Target, a DUF1413 domain-containing protein from Coriobacteriia: MNHAKWLEQARQYLDTNVKVGQTFECKSLFPEHKWNQLTRGERISFGQYFANEVKEGRIPGVIRIDRAKNNHSIYKKDN

Starting nanobody (VHH): QLQLVESGGGLVQPGGSLRLSCEASGFTVENYGMGWYRQAPGKQRELVAFITLFDDTKYADSVKGRFTISRDNAKNTVYLQMNSLRPEDTAIYYCAKKTLSGPSIRDHSKFYWGKGTPVTVSS

Here is the predicted structure of the unmutated complex.
């Protein structure tokens, strides 16, 4: 899987379909059939990648509000 | 050289349908977010429909249920199917490619634009 391409989809979905104040999991940012094509290892790897991008402030307006495993963490669109 | 060429506009009666096409060259539409925007005389350019890299879609409230954005990656083309057209849909329709920067589809400096195709809905 290409992490950068998947992150760009996530950014586009956050801009188009997630309102300020909404909470979400990483998997919610992708079509279910696309997410289900990933292996368990790929889901974990991308979840860790996404969590790090949020932590480093590279996904503006997104905060992590619940510290579960990376691909099961809860995020919020704060602005 | 990047190019977006819109076609399929024209004059149509209220209640009619049009299918707009946007043929891309110099890049692969599959790899970018793509959108349709419109501008009526004296108005600001507004979002009509957007399709993400993985085919999630967003529509302006005024066109939901009437317009459908899609793409055909084999033809490197994005479409806007417009049904149940109304006089207020009269505008120049622009195809747009989102660049890979910033989170907002409303930041027009992050888009590459076609030249537009006019649509007139009138009796």
């Amino acid at each position: 899987m290409n992490h950068a391409k998947w992150l760009e989809q996530a950014r586009q979905y956050l801009d188009t379909n997630v309102k300020v104040g909404q909470t979400f999991e990483c998997k919610s940012l992708f079509p279910e059939h696309k997410w289900n094509q990933l292996t368990r290892g790929e889901r974990i790897s991308f979840g860790q990648y996404f969590a790090n991008e949020v932590k480093e402030g590279r996904i503006p307006g997104v905060i992590r509000i619940d510290r579960a495993k990376n691909n099961h963490s809860i995020y919020k669109k704060d602005n | 050289q990047l190019q977006l060429v819109e076609s399929g506009g024209g004059l149509v009666q209220p209640g009619g349908s049009l299918r707009l096409s946007c043929e891309a060259s110099g890049f692969t539409v599959e790899n970018y977010g793509m959108g349709w925007y419109r501008q009526a005389p004296g108005k600001q350019r507004e979002l009509v429909a957007f399709i993400t890299l993985f085919d999630d879609t967003k529509y302006a409230d005024s066109v939901k249920g009437r317009f459908t954005i899609s793409r055909d990656n084999a033809k490197n083309t994005v479409y806007l199917q417009m049904n149940s057209l109304r006089p207020e849909d009269t505008a120049i329709y622009y195809c747009a490619k989102k660049t890979l920067s910033g989170p907002s589809i409303r930041d027009h400096s992050k888009f590459y634009w076609g030249k537009g195709t006019p649509v007139t809905v009138s009796s």

The site is a mostly helical surface running from target Lys5 to Asn17, flanked by Phe30 and Pro31 in a loop and by helical Lys34. The nanobody covers much of it with CDR2, through Phe50, Thr52, Leu53, Phe54, Asp56 and Lys58. CDR1 reaches target Lys5, while CDR3 meets target Glu8, Gln12, Asp15 and Thr16. Numbering is sequential along each chain, not an antibody scheme.

All structures and effects on binding described here are computed predictions, not laboratory measurements. Each variant is built on and compared with the template, meaning the best design so far.

Gly33Ala + Phe54Leu is expected to reduce affinity sharply. In the template, CDR1 Gly33 just grazes target Gln12, while CDR2 Phe54 nestles among target Trp6, Gln9, Phe30, Pro31 and Lys34. The variant cannot be placed reliably on the target. Crowding by the new methyl group or loss of the aromatic ring could be responsible, and this pair does not separate them.

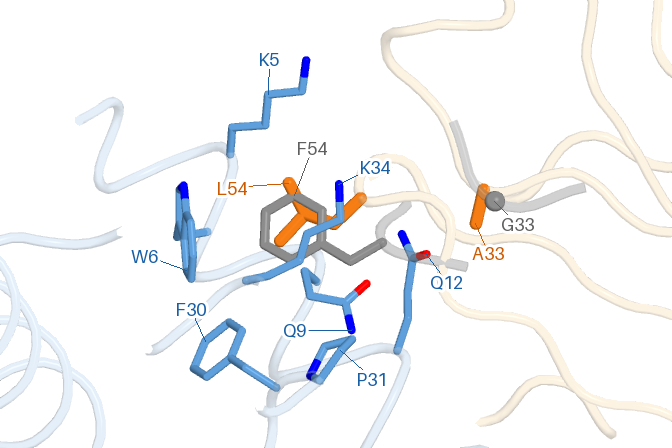
Gly33Ala + Phe54Leu near target Trp6, Gln9, Gln12 and Phe30, with old side chains in gray, new ones in orange and target residues in blue. The close-ups each come from a single predicted structure, whose polar contacts are dashed; the text counts only contacts that most of the models share.

Asp56Asn is computed to be favorable and enters the template. Both side chains hydrogen-bond to target Gln9 and lie against Tyr13, although a contact with Pro31 drops out of this model, as does that of binder Phe50 with target Thr16. A neutral amide probably costs less to shield from water than a carboxylate.

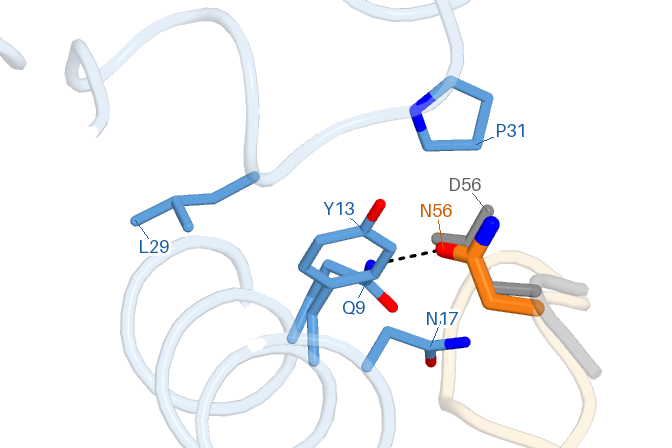
Asp56Asn beside target Gln9, Tyr13 and Pro31.

With Pro103Ser, in CDR3, the modelled interface improves, and the serine is kept. Neither residue makes a lasting contact with the target, but the backbone of neighboring Gly102 gains a hydrogen bond to target Glu8. Removing the proline ring may let the loop settle against the helix.

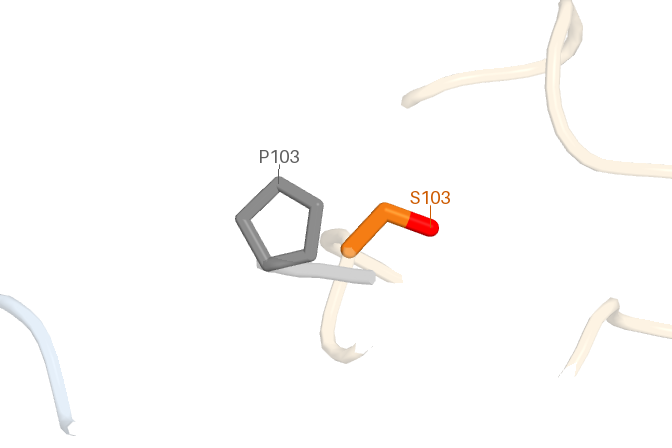
Pro103Ser, with no target residue near enough to draw.

Asn56Ser is expected to reduce affinity, so asparagine stays. In the current template it bonds to target Gln9 and touches both Tyr13 and Pro31, whereas serine, apparently too short, keeps only Tyr13. New contacts from binder Phe50 to target Thr16 and from binder Arg106 to the backbone of target Asp15 do not compensate.

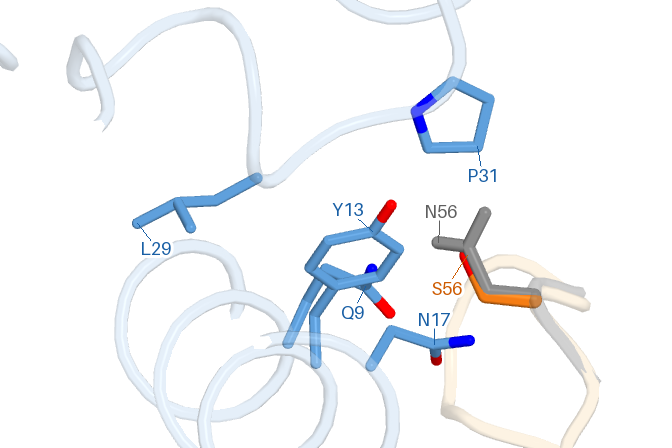
Asn56Ser with target Gln9, Tyr13 and Pro31.

Leu53Gln, in CDR2, is computed to be strongly unfavorable. The leucine rests against target Lys5 and Glu8 while its backbone bonds to Gln12; with glutamine, no dependable binding orientation emerges. Leucine likely covers the aliphatic stems of those charged residues, a job that suits a polar amide poorly.

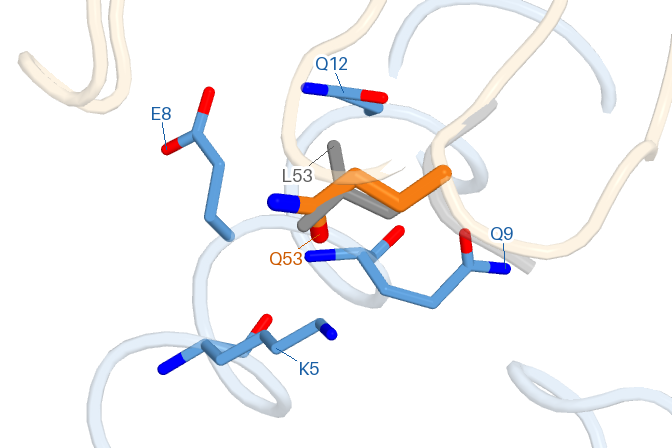
Leu53Gln facing target Lys5, Glu8, Gln9 and Gln12.

Glu30Asp + Asn56Leu leaves predicted affinity essentially unchanged and is not carried forward. CDR1 position 30 has no persistent target partner in either form. Leu56 gives up the hydrogen bond to target Gln9 but adds Phe30 to its contacts with Tyr13 and Pro31. Nearby, binder Leu53 gains a backbone bond to target Gln9, and binder Phe54 reaches target Lys5. These gains may offset the lost bond, though neither substitution is tested alone.

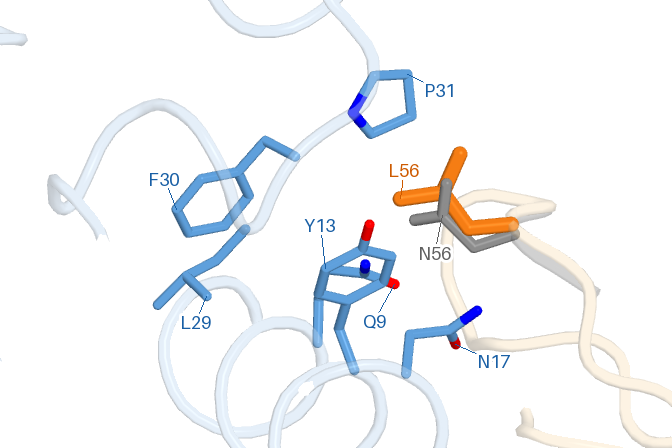
Asn56Leu among target Gln9, Tyr13, Phe30 and Pro31.

With Leu53His, the modelled interface deteriorates severely. The leucine's packing against target Lys5 and Glu8 gives way to a complex too uncertain to interpret. Together with the glutamine result, this suggests that the position needs a nonpolar side chain despite its charged neighbors.

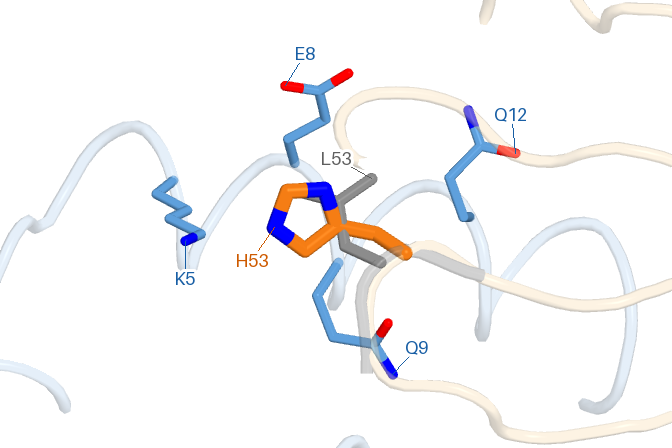
Leu53His alongside target Lys5, Glu8, Gln9 and Gln12.

Ser104Ala, in CDR3, is computed to be unfavorable. Serine hydrogen-bonds to target Asp15, which alanine only brushes. Losing a hydroxyl partner for that carboxylate is the likely cost, and a gained contact between binder Phe50 and target Thr16 does not repay it.

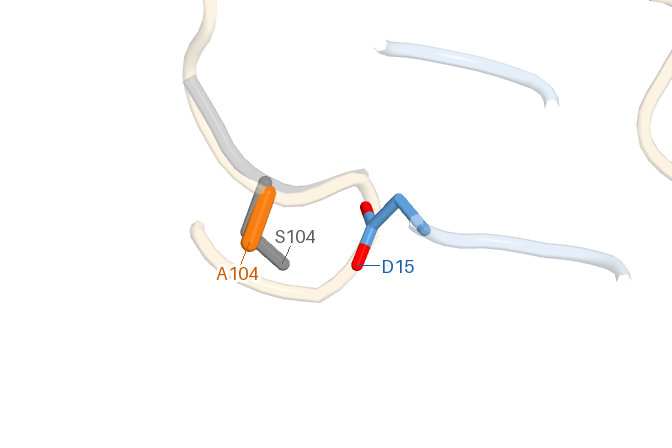
Ser104Ala next to target Asp15.

Phe50Tyr is expected to reduce affinity. Either ring lies against target Gln12, while at target Glu8 a hydrogen bond from binder Ser101 appears and the packing of binder Leu100 disappears. These contacts offer no clear explanation, though the added hydroxyl may be awkward to accommodate.

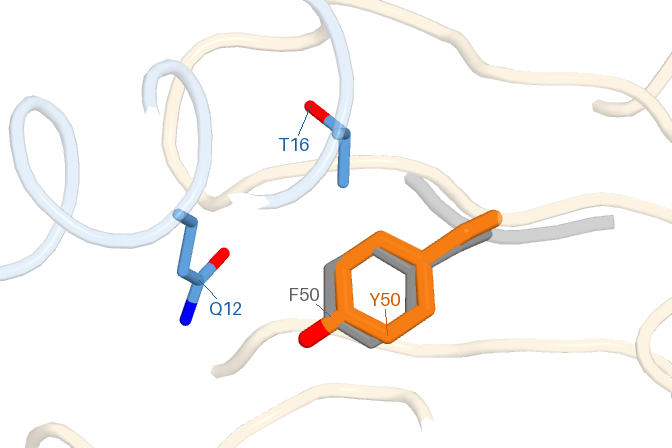
Phe50Tyr with target Gln12 and Thr16.

For Gly33Thr, the computed effect is strongly unfavorable. Glycine sits at the very edge of contact with target Gln12, and threonine there leaves no trustworthy model of the complex. There may be little room for any side chain, which would also fit the earlier variant containing Ala33.

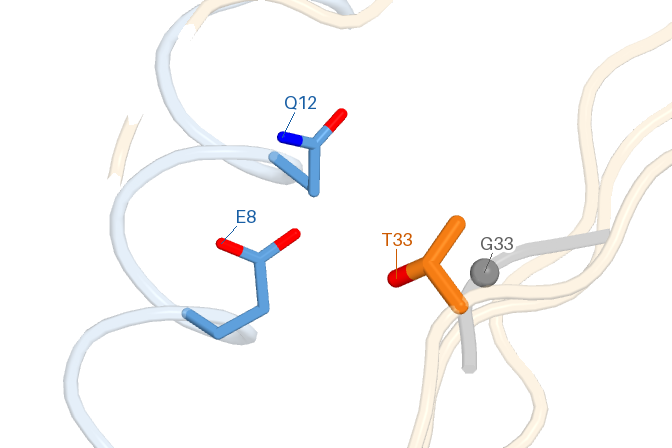
Gly33Thr near target Glu8 and Gln12.

Phe54Trp makes the modelled interface deteriorate markedly. Tryptophan keeps the same neighbors as phenylalanine, along with the backbone bond to target Gln9. Elsewhere, however, binder Thr57 and Ser104 lose their hydrogen bonds to target Asn17 and Asp15, respectively, and target Thr16 trades binder Ile105 for Thr52. The larger ring may shift the nanobody enough to loosen the far end of the site.

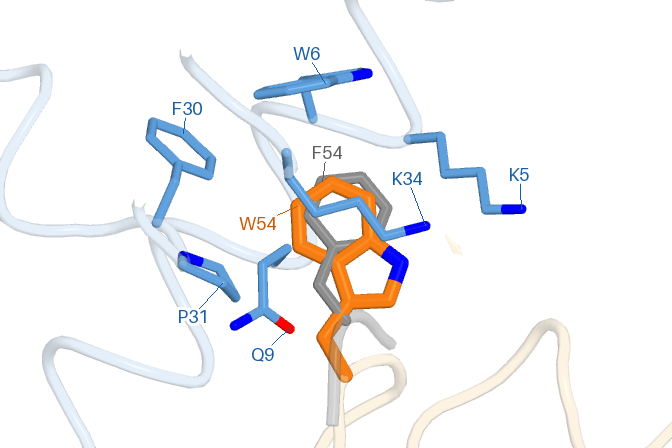
Phe54Trp among target Trp6, Gln9, Phe30, Pro31 and Lys34.

Thr52Ser, in CDR2, is expected to reduce affinity. Both residues hydrogen-bond to target Gln9 and lean on Gln12, so the contacts do not account for the difference. Threonine's methyl group may fill space or help hold the hydroxyl in position.

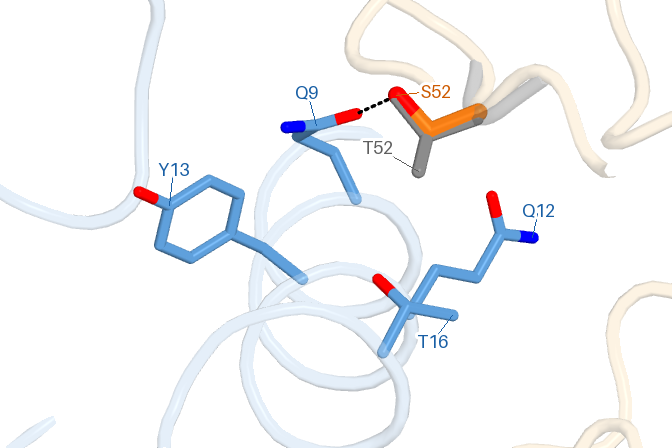
Thr52Ser beside target Gln9, Gln12, Tyr13 and Thr16.

Phe54Tyr is computed to be highly unfavorable. Tyrosine retains the contacts of phenylalanine and even adds a hydrogen bond to target Trp6, which leaves the loss unexplained by contacts alone. Burying a hydroxyl in a snug, largely nonpolar pocket may cost more than the bond returns. A close fit to phenylalanine would agree with the tryptophan and leucine variants too.

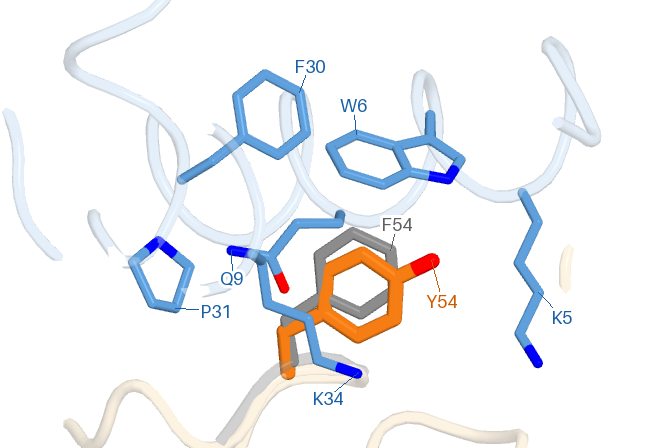
Phe54Tyr with target Trp6, Gln9, Phe30, Pro31 and Lys34.

Lys110Ser, in CDR3, is expected to enhance affinity and joins the template. Neither side chain engages the target consistently, yet binder Phe50 picks up target Thr16 and binder Phe54 picks up target Lys5. The effect is presumably indirect, through loop conformation or the removal of a positive charge.

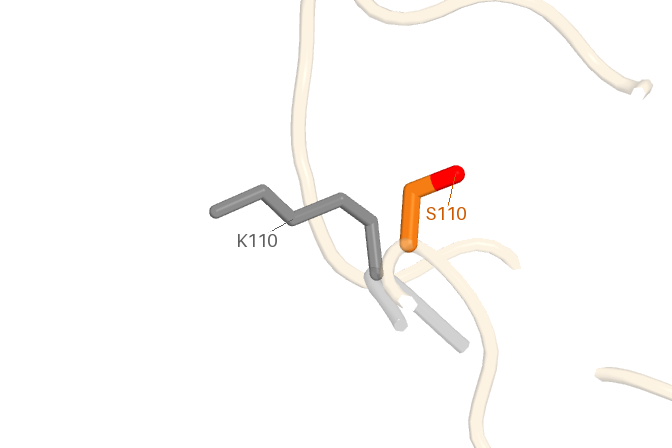
Lys110Ser, with no target residue within drawing range.

With Asn31Asp + His108Leu, the modelled interface improves, and both substitutions are carried forward. At CDR1 position 31, a hydrogen bond to target Lys5 becomes a salt bridge, while CDR3 position 108 has no stable target contact before or after. The charge pair is a plausible explanation, but its share cannot be separated from that of Leu108.

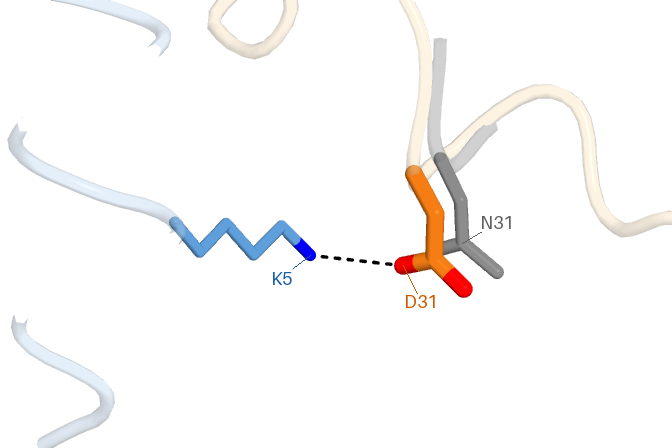
Asn31Asp opposite target Lys5.

Asn56Ser, made on this updated template, is computed to be unfavorable. Serine again keeps target Tyr13 while losing the Gln9 hydrogen bond and the Pro31 contact. The intervening substitutions do not seem to relieve the need for reach at this position.

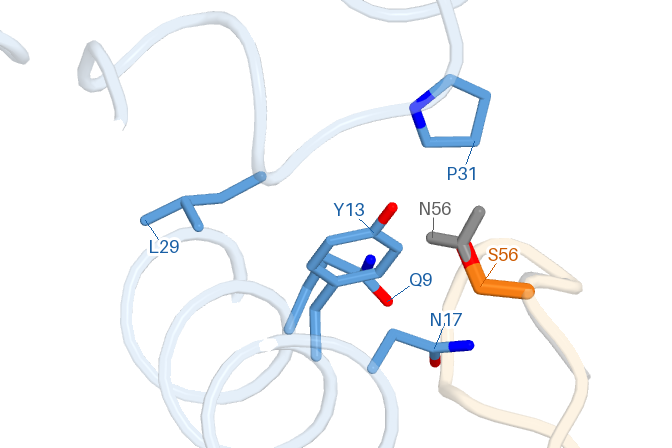
Asn56Ser near target Gln9, Tyr13, Asn17 and Pro31.

The best design overall carries Asn31Asp + Asp56Asn + Pro103Ser + His108Leu + Lys110Ser. Its interface is modelled with confidence and is computed to be far more favorable than that of the starting nanobody.

Its sequence: QLQLVESGGGLVQPGGSLRLSCEASGFTVEDYGMGWYRQAPGKQRELVAFITLFDNTKYADSVKGRFTISRDNAKNTVYLQMNSLRPEDTAIYYCAKKTLSGSSIRDLSSFYWGKGTPVTVSS

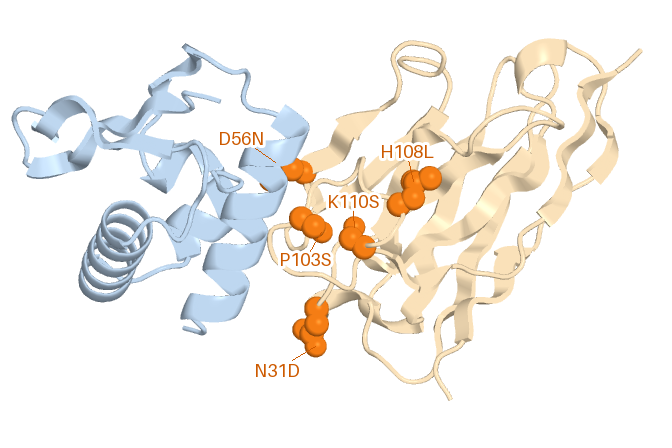
The whole final complex, with the target in pale blue, the nanobody in pale orange and side chains that differ from the start as orange spheres.

Against this target, the predictions favor a binder built around a closely fitted CDR2. They want Phe54 in the pocket by target Trp6, Phe30 and Pro31, nonpolar Leu53 across target Lys5 and Glu8, Thr52 bonded to target Gln9, and Phe50 against target Gln12 and Thr16. Binder position 56 does best with a neutral side chain longer than serine: asparagine serves, and leucine appears tolerated.

Around that core, the models favor polar partners for the target's charges, with Ser104 at target Asp15, Ser101 and the Gly102 backbone at target Glu8, and Asp31, tested only alongside Leu108, at target Lys5. Serine is preferred over the starting residues at binder positions 103 and 110, even without direct contact. The predictions argue against adding bulk at Gly33, making position 53 polar, enlarging the ring at 54, putting a hydroxyl on either interface phenylalanine, or trimming the side chains at 52, 56 and 104.